The starting design is a nanobody directed at a bacterial DUF1330 domain-containing protein.

Target: MSAYLIVEFTVKDPETYRERYAPIAGQTAKQHAGEVIAGNREFLHGDGSLTSGALVRFTDRETALRWYNSPEFQQLIDVRGVAMDARFSLLDGLPMRADDVRQPV

Starting design: EVQLVESGGGLVQAGGSLRLFCAASGFTFSSYKMAWLRQAPGKRREWVALIYTRSLGSYADSVKDRFTISRDNAKNTVSLQMNSLKPEDTAIYFCAREYYGLPDLWGQGTQVTVSS

Modelled complex:
Amino acid sequence: MSAYLIVEFTVKDPETYRERYAPIAGQTAKQHAGEVIAGNREFLHGDGSLTSGALVRFTDRETALRWYNSPEFQQLIDVRGVAMDARFSLLDGLPMRADDVRQPV
Amino acid sequence: EVQLVESGGGLVQAGGSLRLFCAASGFTFSSYKMAWLRQAPGKRREWVALIYTRSLGSYADSVKDRFTISRDNAKNTVSLQMNSLKPEDTAIYFCAREYYGLPDLWGQGTQVTVSS
Repeated sequence: MSAYLIVEFTVKDPETYRERYAPIAGQTAKQHAGEVIAGNREFLHGDGSLTSGALVRFTDRETALRWYNSPEFQQLIDVRGVAMDARFSLLDGLPMRADDVRQPV
Repeated sequence: EVQLVESGGGLVQAGGSLRLFCAASGFTFSSYKMAWLRQAPGKRREWVALIYTRSLGSYADSVKDRFTISRDNAKNTVSLQMNSLKPEDTAIYFCAREYYGLPDLWGQGTQVTVSS
């Protein structure tokens, strides 16, 4: 089952984000088969303190966690803190129900 | 030509109020989140407030409950109402268009000076 990383963030320092964080962070996710599948979040209601968001799909939860805990991503932690405020969370994809599989008879 | 033009800056005493305006032209304004940032002398630009396309606003902790961002999509304007102003609010204030979490278009800025 796919896993989905929700990244919520506000860019405090756009130069550091654009030049030192985003390209490298994006490359580390790609190296672990992560795919950005949505972005440019519009916030409709609730606590909007984090002003943007992106959705990243991974093959499964284990792959997403291997990426998050990887040395190449973790080495970015100080640059990330300068560049932005962020919240990372992970969702499991919904399971396919066995009775939804159509079989020829 | 794509432009953002800020106005409404000036000198105000601490505790006072000021309203900034930003006029946008050359793009589909209603499709973009808009933001205010500020830059104090010797400091980096910092995020102040952002307004979503549907007029919900978000604020930096330092200005929350004192500043209000609003937009008029029919007039292509963004405004920032600044109340209970403090000397630390002294800065050049910039209107920005936001795209995927980053400002991608800036105005020239308008100076706000808060005296004690």

Numbering runs sequentially along each chain, not by an antibody scheme. The structures are computed rather than measured, as is every judgement of whether a change strengthens, weakens or maintains binding.

The binder's CDR2 lies along target Glu42 and Phe43 and reaches Gly48 and Thr51. From CDR1, Lys33 hydrogen bonds to the backbone of target Arg41 and Thr51. CDR3 covers target Gly39 and Asn40, along with Val11 and the helix carrying Pro14, Tyr17 and Arg18. In the framework, Trp47 rests on target Thr10 and Thr51, and Arg44 forms a salt bridge with target Asp13.

Each variant is made from, and compared with, the best design so far, called the parent. Changes always refer to the binder.

## Variant 1: position 58

The CDR2 change p.Ser58Arg is predicted to boost binding. Arginine keeps serine's hydrogen bond to the backbone of target Gly48 and is long enough to lie against target Thr51 as well. That added surface may outweigh losses elsewhere, including binder Lys33's bond to the Thr51 backbone. This variant becomes the parent.

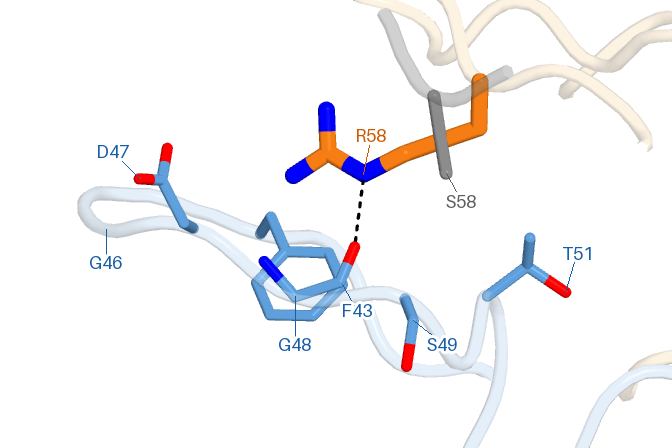
The p.Ser58Arg change near target Gly48 and Thr51, with the old side chain in gray, the new one in orange and target residues in blue. Only one of the repeated predictions is pictured each time, with dashes for its possible hydrogen bonds; the discussion ignores those that don't recur across predictions.

## Variant 2: positions 58, 100, 102 and 103

Combining p.Arg58Ser with the CDR3 changes p.Tyr100Asp, p.Leu102Tyr and p.Pro103Glu ranks worse. Asp100 adds a hydrogen bond to the backbone of target Asn40, but Ser58 gives up target Thr51. Tyr102 trades target Val11 and Pro14 for Arg18, and Glu103 also leaves Pro14. Lost nonpolar contact is a plausible cause, though no single change can be blamed. The parent stays.

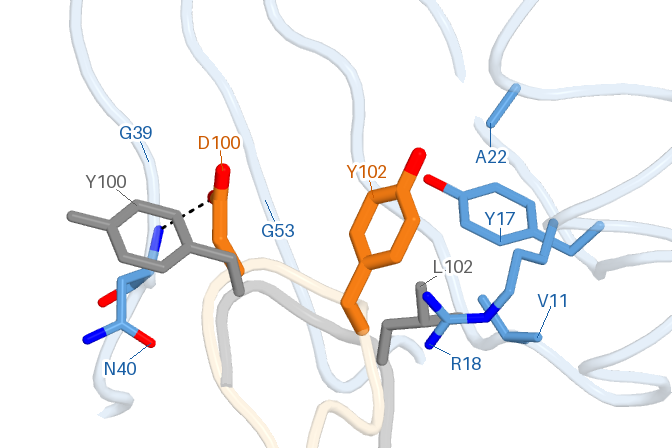
The p.Tyr100Asp and p.Leu102Tyr changes with target Val11, Tyr17, Arg18 and Asn40.

## Variant 3: position 103

With p.Pro103Tyr in CDR3, the design outperforms its parent in silico. Proline touched target Pro14 and made a backbone hydrogen bond to Arg18. Tyrosine gives up that bond, but covers both target Val11 and Pro14, taking over from binder Leu102, and bonds to the Val11 backbone. A ring with a polar tip seems to suit this nonpolar patch and its exposed main chain. The change is carried forward.

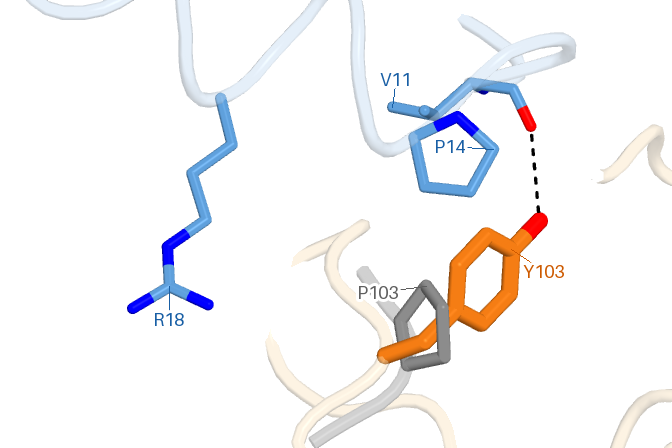
The p.Pro103Tyr change with target Val11, Pro14 and Arg18.

## Variant 4: position 54

In CDR2, p.Arg54Asn leaves the ranking about level. Arginine only grazes target Glu42, Phe43 and Leu44, whereas the short amide of asparagine hydrogen bonds to the Phe43 backbone. The new bond brings no clear benefit, perhaps because it replaces one with water. The change is not kept.

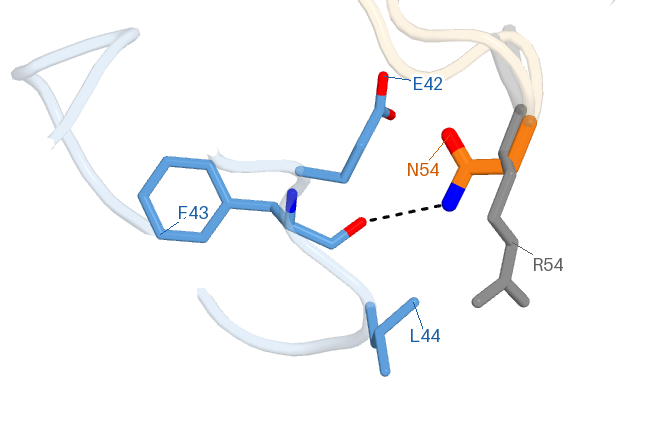
The p.Arg54Asn change beside target Glu42, Phe43 and Leu44.

## Variant 5: position 101

The CDR3 change p.Gly101Ser is predicted to preserve binding. Where glycine made little contact, serine meets target Phe9 and Tyr17 and hydrogen bonds to target Ser52. However, binder Glu98 loses its own bond to that serine, and binder Tyr103 its bond to target Val11. Gains and losses appear to cancel, and Gly101 remains.

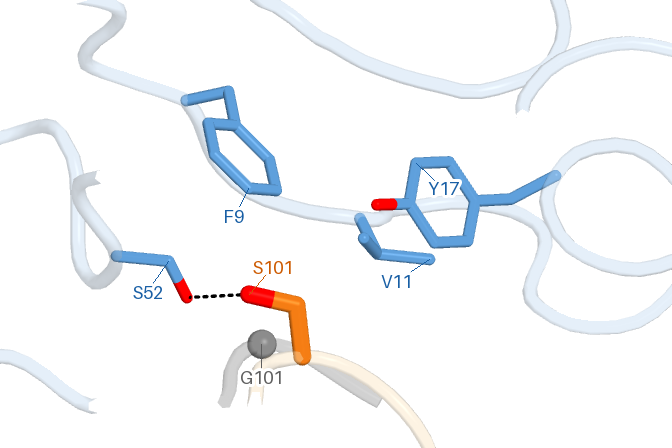
The p.Gly101Ser change among target Phe9, Val11, Tyr17 and Ser52.

## Variant 6: position 53

By the model, p.Thr53Asn in CDR2 makes the design less likely to bind. Threonine hydrogen bonds to target Glu42 through both backbone and side chain, while asparagine hardly reaches it. Both residues are polar, so the exact placement of the hydroxyl probably matters more than polarity alone. Thr53 is retained.

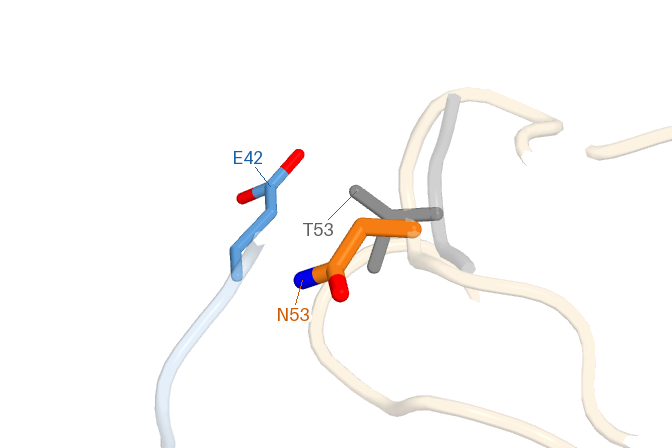
The p.Thr53Asn change next to target Glu42.

## Variant 7: positions 54, 98, 100 and 103

A variant carrying p.Arg54Asn, p.Glu98Trp, p.Tyr100Phe and p.Tyr103Thr ranks far lower. It has no reliable modelled placement, so its contacts cannot be read. In the parent, Glu98 bonds to target Ser52, Tyr100 lies on target Gly39 and Asn40, and Tyr103 covers target Val11 and Pro14. Replacing a buried or bonded acid with bulky tryptophan is generally risky, but that change is not isolated here. The set is dropped.

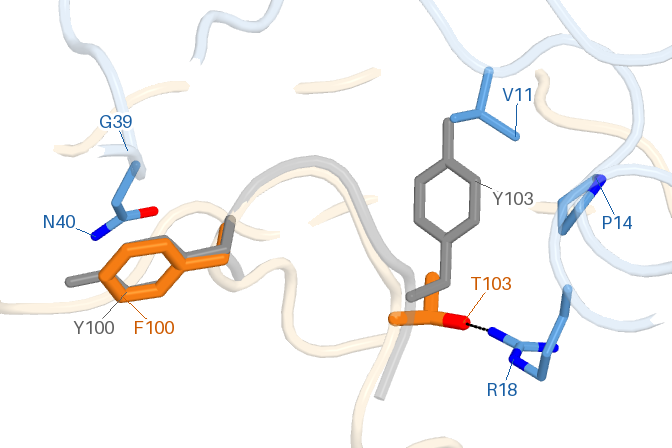
The p.Tyr100Phe and p.Tyr103Thr changes with target Val11, Pro14, Gly39 and Asn40.

## Variant 8: positions 52, 58, 99 and 103

Together, p.Tyr52Phe, p.Arg58Trp, p.Tyr99Arg and p.Tyr103Trp are predicted to diminish binding sharply. The complex again cannot be modelled with confidence. The changes remove or replace groups that, in the parent, bond to the backbone of target Thr51, Gly48 and Val11, and put a charge where a ring met target Asn40. Which matters most is unknown, and none is kept.

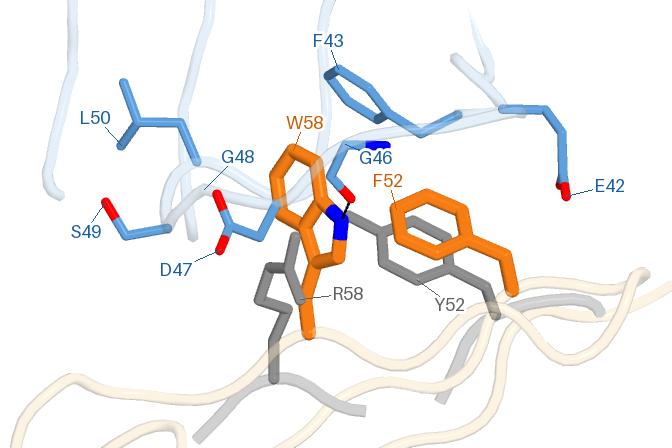
The p.Arg58Trp and p.Tyr52Phe changes near target Glu42, Phe43 and Gly48.

## Variant 9: position 52

On its own, p.Tyr52Arg in CDR2 underperforms by a wide margin in silico. Arginine still lies on target Glu42 and Phe43, but leaves target Thr51 and bonds to the Phe43 backbone instead. It forms no salt bridge with Glu42, and binder Thr53 loses its backbone bond to that residue. The long, charged side chain may unsettle the loop's fit. The parent is unchanged.

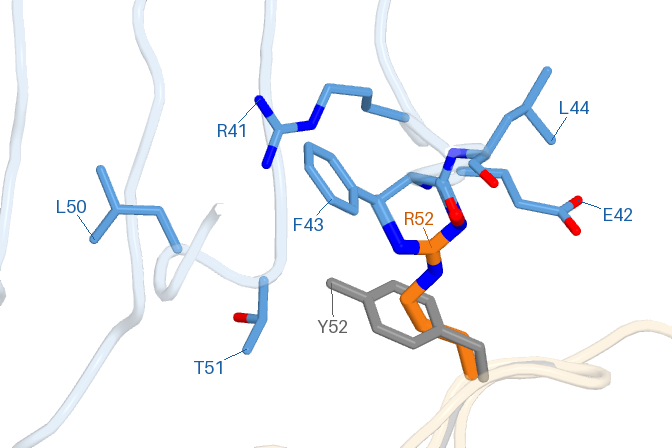
The p.Tyr52Arg change with target Glu42, Phe43 and Thr51.

## Variant 10: position 52

The change p.Tyr52Gly ranks higher. Glycine gives up nearly all of tyrosine's contact with target Glu42, Phe43 and Thr51, but its neighbours gain. Binder Lys33 recovers its bond to the Thr51 backbone, binder Leu50 reaches target Phe43, and binder Leu56 reaches target Leu44. Removing the ring probably lets the surrounding residues settle against the target. This is the new parent.

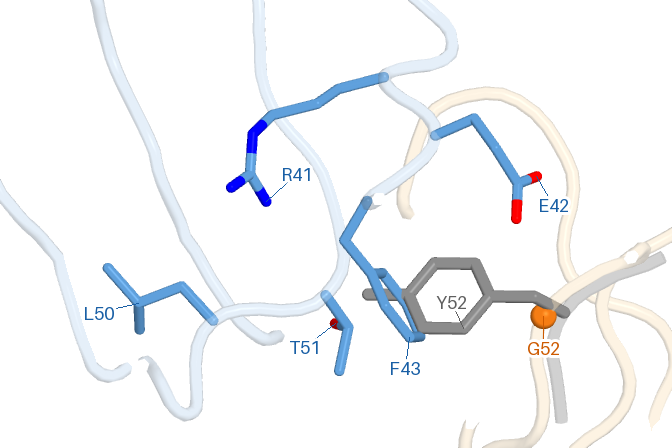
The p.Tyr52Gly change with target Arg41, Glu42, Phe43 and Thr51.

## Variant 11: position 54

On the Gly52 parent, p.Arg54Asn ranks about the same. Asparagine again replaces a glancing contact with a hydrogen bond to the backbone of target Phe43, while binder Arg58 stops resting against target Gly48. The bond is reproducible in the models but shows no advantage by itself, so Arg54 stays.

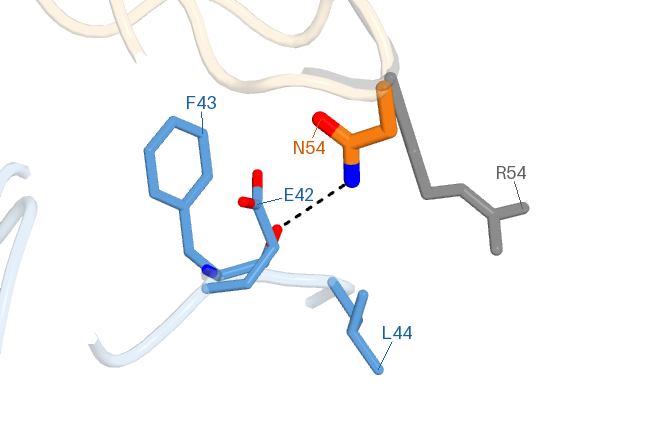
The p.Arg54Asn change on the Gly52 parent, beside target Glu42, Phe43 and Leu44.

## Variant 12: positions 54, 58, 100 and 102

With p.Arg54Asn, p.Arg58Ser, p.Tyr100Asn and p.Leu102Phe together, the design is more likely to bind, by the model. Asn54 bonds to the backbone of target Phe43. Ser58 keeps the bond to target Gly48 but sheds arginine's broad packing. Asn100 preserves tyrosine's contacts and adds a bond to the backbone of target Asn40.

Where leucine touched only target Tyr17, Phe102 spreads across Tyr17, Arg18 and Ala22. A flat ring on this helix face is an attractive explanation, but the gain belongs to the set as a whole. All four changes are carried forward.

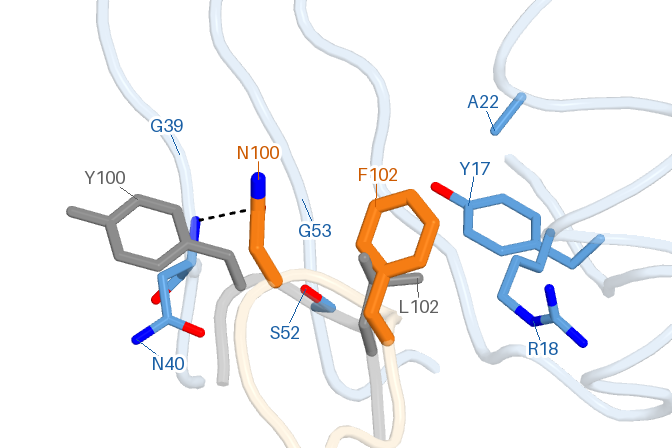
The p.Tyr100Asn and p.Leu102Phe changes with target Tyr17, Arg18, Ala22 and Asn40.

## Variant 13: position 99

Predicted binding holds steady with p.Tyr99Phe in CDR3. Either ring leans on target Asn40, which suggests that the hydroxyl contributes little. The parent keeps Tyr99.

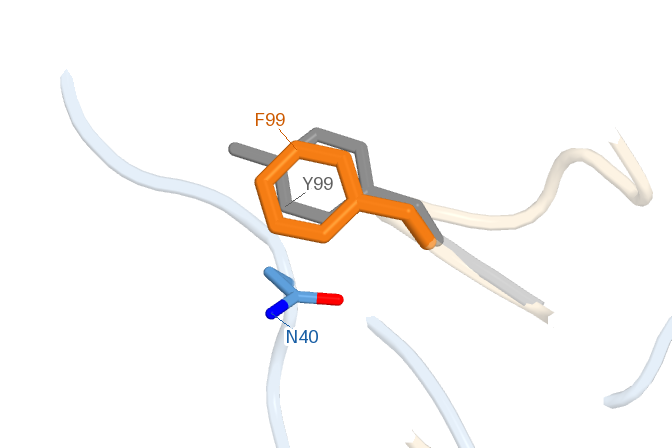
The p.Tyr99Phe change against target Asn40.

## Variant 14: position 52

The change p.Gly52Arg ranks lower. Arginine makes much more contact than glycine, lying on target Glu42, Phe43 and Thr51 and bonding to the backbone of target Leu50. Yet binder Asn54 loses its bond to Phe43. As in variant 9, arginine here costs a neighbour a hydrogen bond and finds no salt bridge, so crowding or an unpaired charge may be responsible. Gly52 stays.

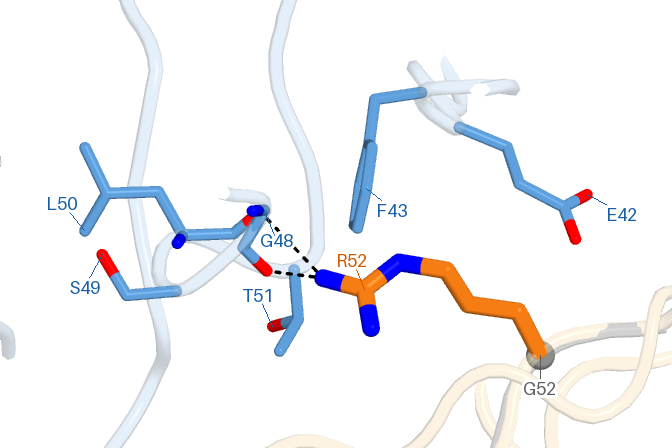
The p.Gly52Arg change with target Glu42, Phe43, Leu50 and Thr51.

## Variant 15: position 103

In silico, p.Tyr103Asn performs on a par with the parent. Asparagine loses target Val11 and only brushes Pro14, while binder Asn54 gains a backbone bond to target Glu42. The contacts do not readily explain the tie. Tyrosine improved on proline earlier, but its ring appears dispensable in this parent. The change is not adopted.

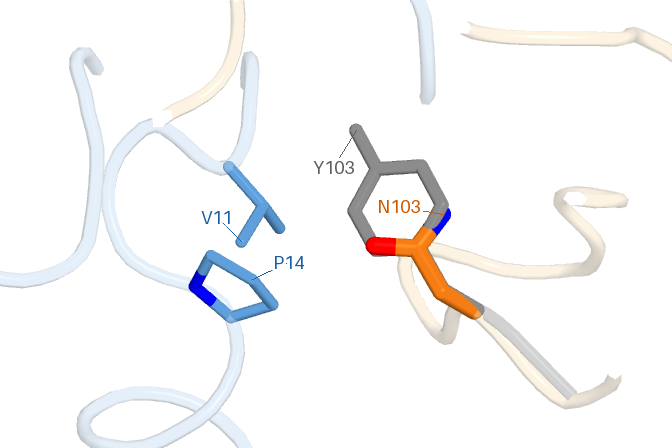
The p.Tyr103Asn change near target Val11 and Pro14.

## Variant 16: positions 53, 58, 100 and 101

The combination of p.Thr53Arg, p.Ser58Gly, p.Asn100Ser and p.Gly101Leu ranks much worse. Arg53 gains a salt bridge with target Glu42 in place of threonine's side-chain bond, and Leu101 reaches target Phe9 and Tyr17. Against that, Gly58 loses the bond to target Gly48, Ser100 has no lasting hold on the target, and position 101 no longer bonds to target Ser52. The new contacts apparently cannot replace these anchors, though the blame cannot be divided. The parent stands.

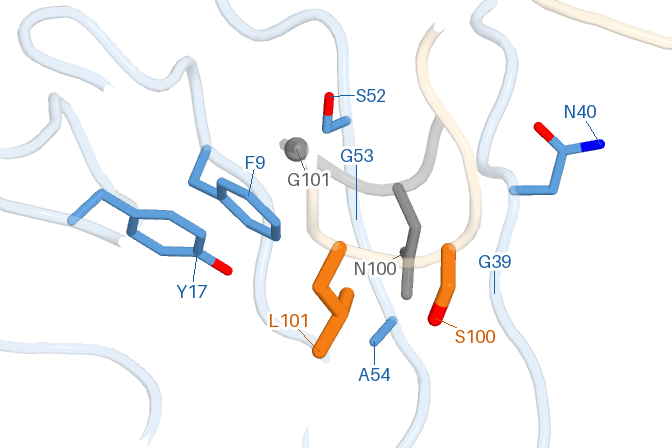
The p.Asn100Ser and p.Gly101Leu changes with target Phe9, Tyr17, Asn40 and Ser52.

## Variant 17: position 100

The change p.Asn100Phe is predicted to leave binding much as it is. Phenylalanine cannot make asparagine's side-chain bond, but still lies on target Gly39 and Asn40 and bonds to Asn40 through its own backbone. Binder Tyr103 also regains its bond to target Val11. The shared packing and main-chain bond seem to be what position 100 needs. Asn100 is kept.

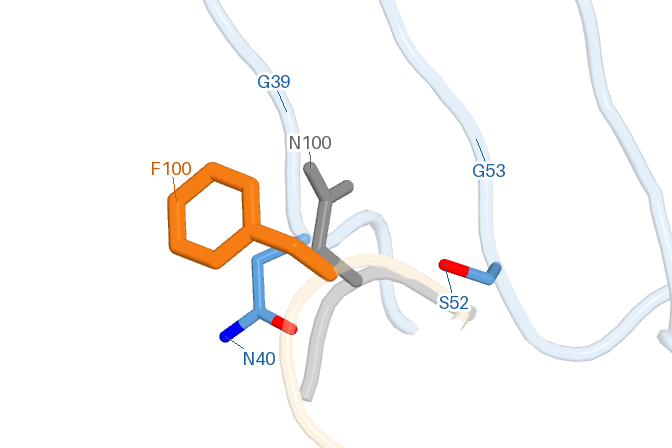
The p.Asn100Phe change against target Gly39 and Asn40.

## Variant 18: position 33

In CDR1, p.Lys33Asn makes the design far less likely to bind, by the model. Lysine reaches the backbone of both target Arg41 and Thr51 and lies along Glu42. The shorter asparagine makes almost no contact. Binder Thr53 also loses its bonds to Glu42, and framework Trp47 its main-chain bond with target Lys12. Such widespread losses suggest that lysine helps set the position of the whole binder, and it is retained.

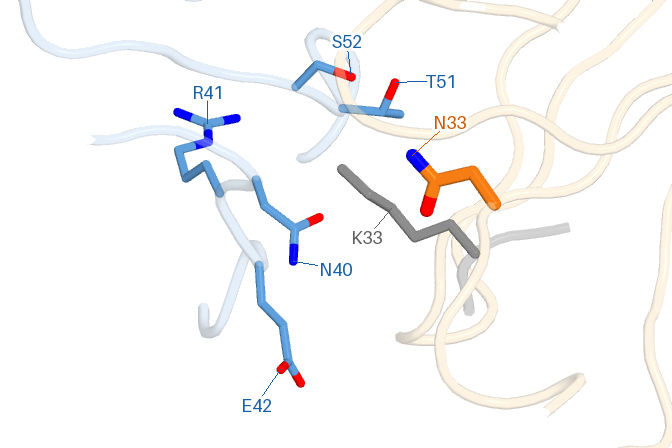
The p.Lys33Asn change among target Arg41, Glu42 and Thr51.

## Variant 19: positions 50, 100, 101 and 103

Making p.Leu50Phe, p.Asn100Ser, p.Gly101Ile and p.Tyr103Asn together ranks far lower. No dependable arrangement of the complex emerges. In the parent, Leu50 sits on target Thr51, Asn100 holds target Asn40, and Gly101 bonds to target Ser52. Asn103 was tolerated alone, which points toward the other changes. Variant 16 also paired Ser100 with a bulky residue at 101, making that pairing a suspect. The set is discarded.

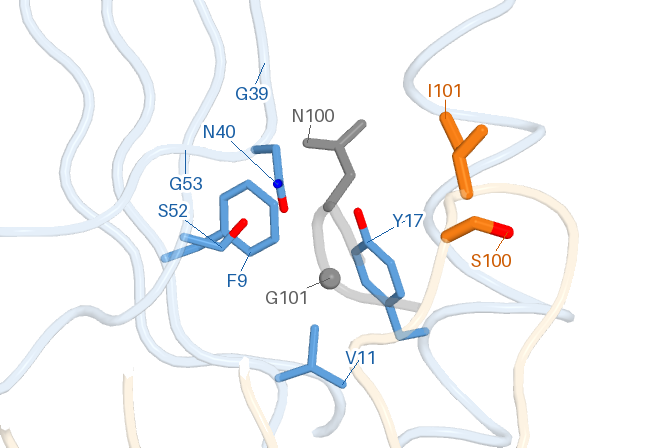
The p.Gly101Ile and p.Asn100Ser changes, laid onto the parent's pose, with target Phe9, Tyr17, Asn40 and Ser52.

## The resulting design

Variant 12 is the best overall. It ranks far higher than the starting design, and its interface is predicted with confidence. It carries p.Tyr52Gly, p.Arg54Asn, p.Tyr100Asn, p.Leu102Phe and p.Pro103Tyr, with position 58 back at serine.

Final design: EVQLVESGGGLVQAGGSLRLFCAASGFTFSSYKMAWLRQAPGKRREWVALIGTNSLGSYADSVKDRFTISRDNAKNTVSLQMNSLKPEDTAIYFCAREYNGFYDLWGQGTQVTVSS

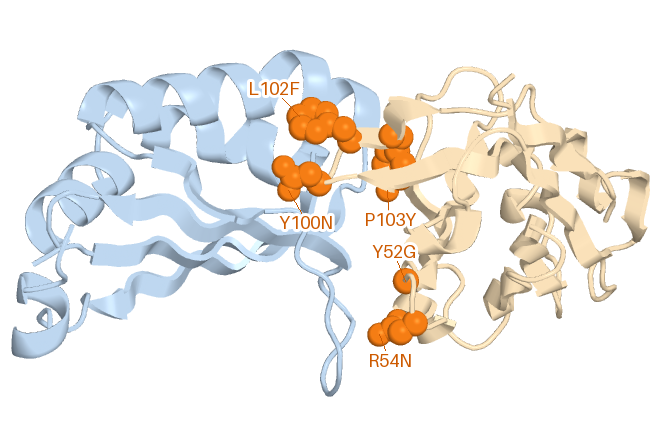
The whole final complex, with the target in pale blue, the binder in pale orange and side chains that differ from the start as orange spheres.

## What this target wants

The predictions favor well-placed hydrogen bonds to the target's exposed backbone and to its Glu42. The clearest requirements are the binder's long Lys33, reaching target Arg41 and Thr51, and its compact Thr53, holding Glu42. Asparagine serves at neither. Glycine is preferred at binder position 52, apparently leaving room for its neighbours. At 58, serine and arginine both bond to target Gly48, and arginine ranks higher in the one direct comparison.

In CDR3, the predictions favor a residue at 100 that covers target Gly39 and Asn40, as asparagine, tyrosine and phenylalanine all do, followed by glycine or serine at 101. The best design lays Phe102 on the helix at target Tyr17, Arg18 and Ala22, although its separate contribution is untested. Binder positions 54, 99 and 103 allow some latitude. Framework Arg44 and Trp47, never varied, hold the target stretch from Thr10 to Glu15.

The models argue against arginine at binder position 52 and, less certainly, against Ser100 paired with a bulky residue at 101. Extra contacts are not favored when they come at the expense of the bonds that position the loops.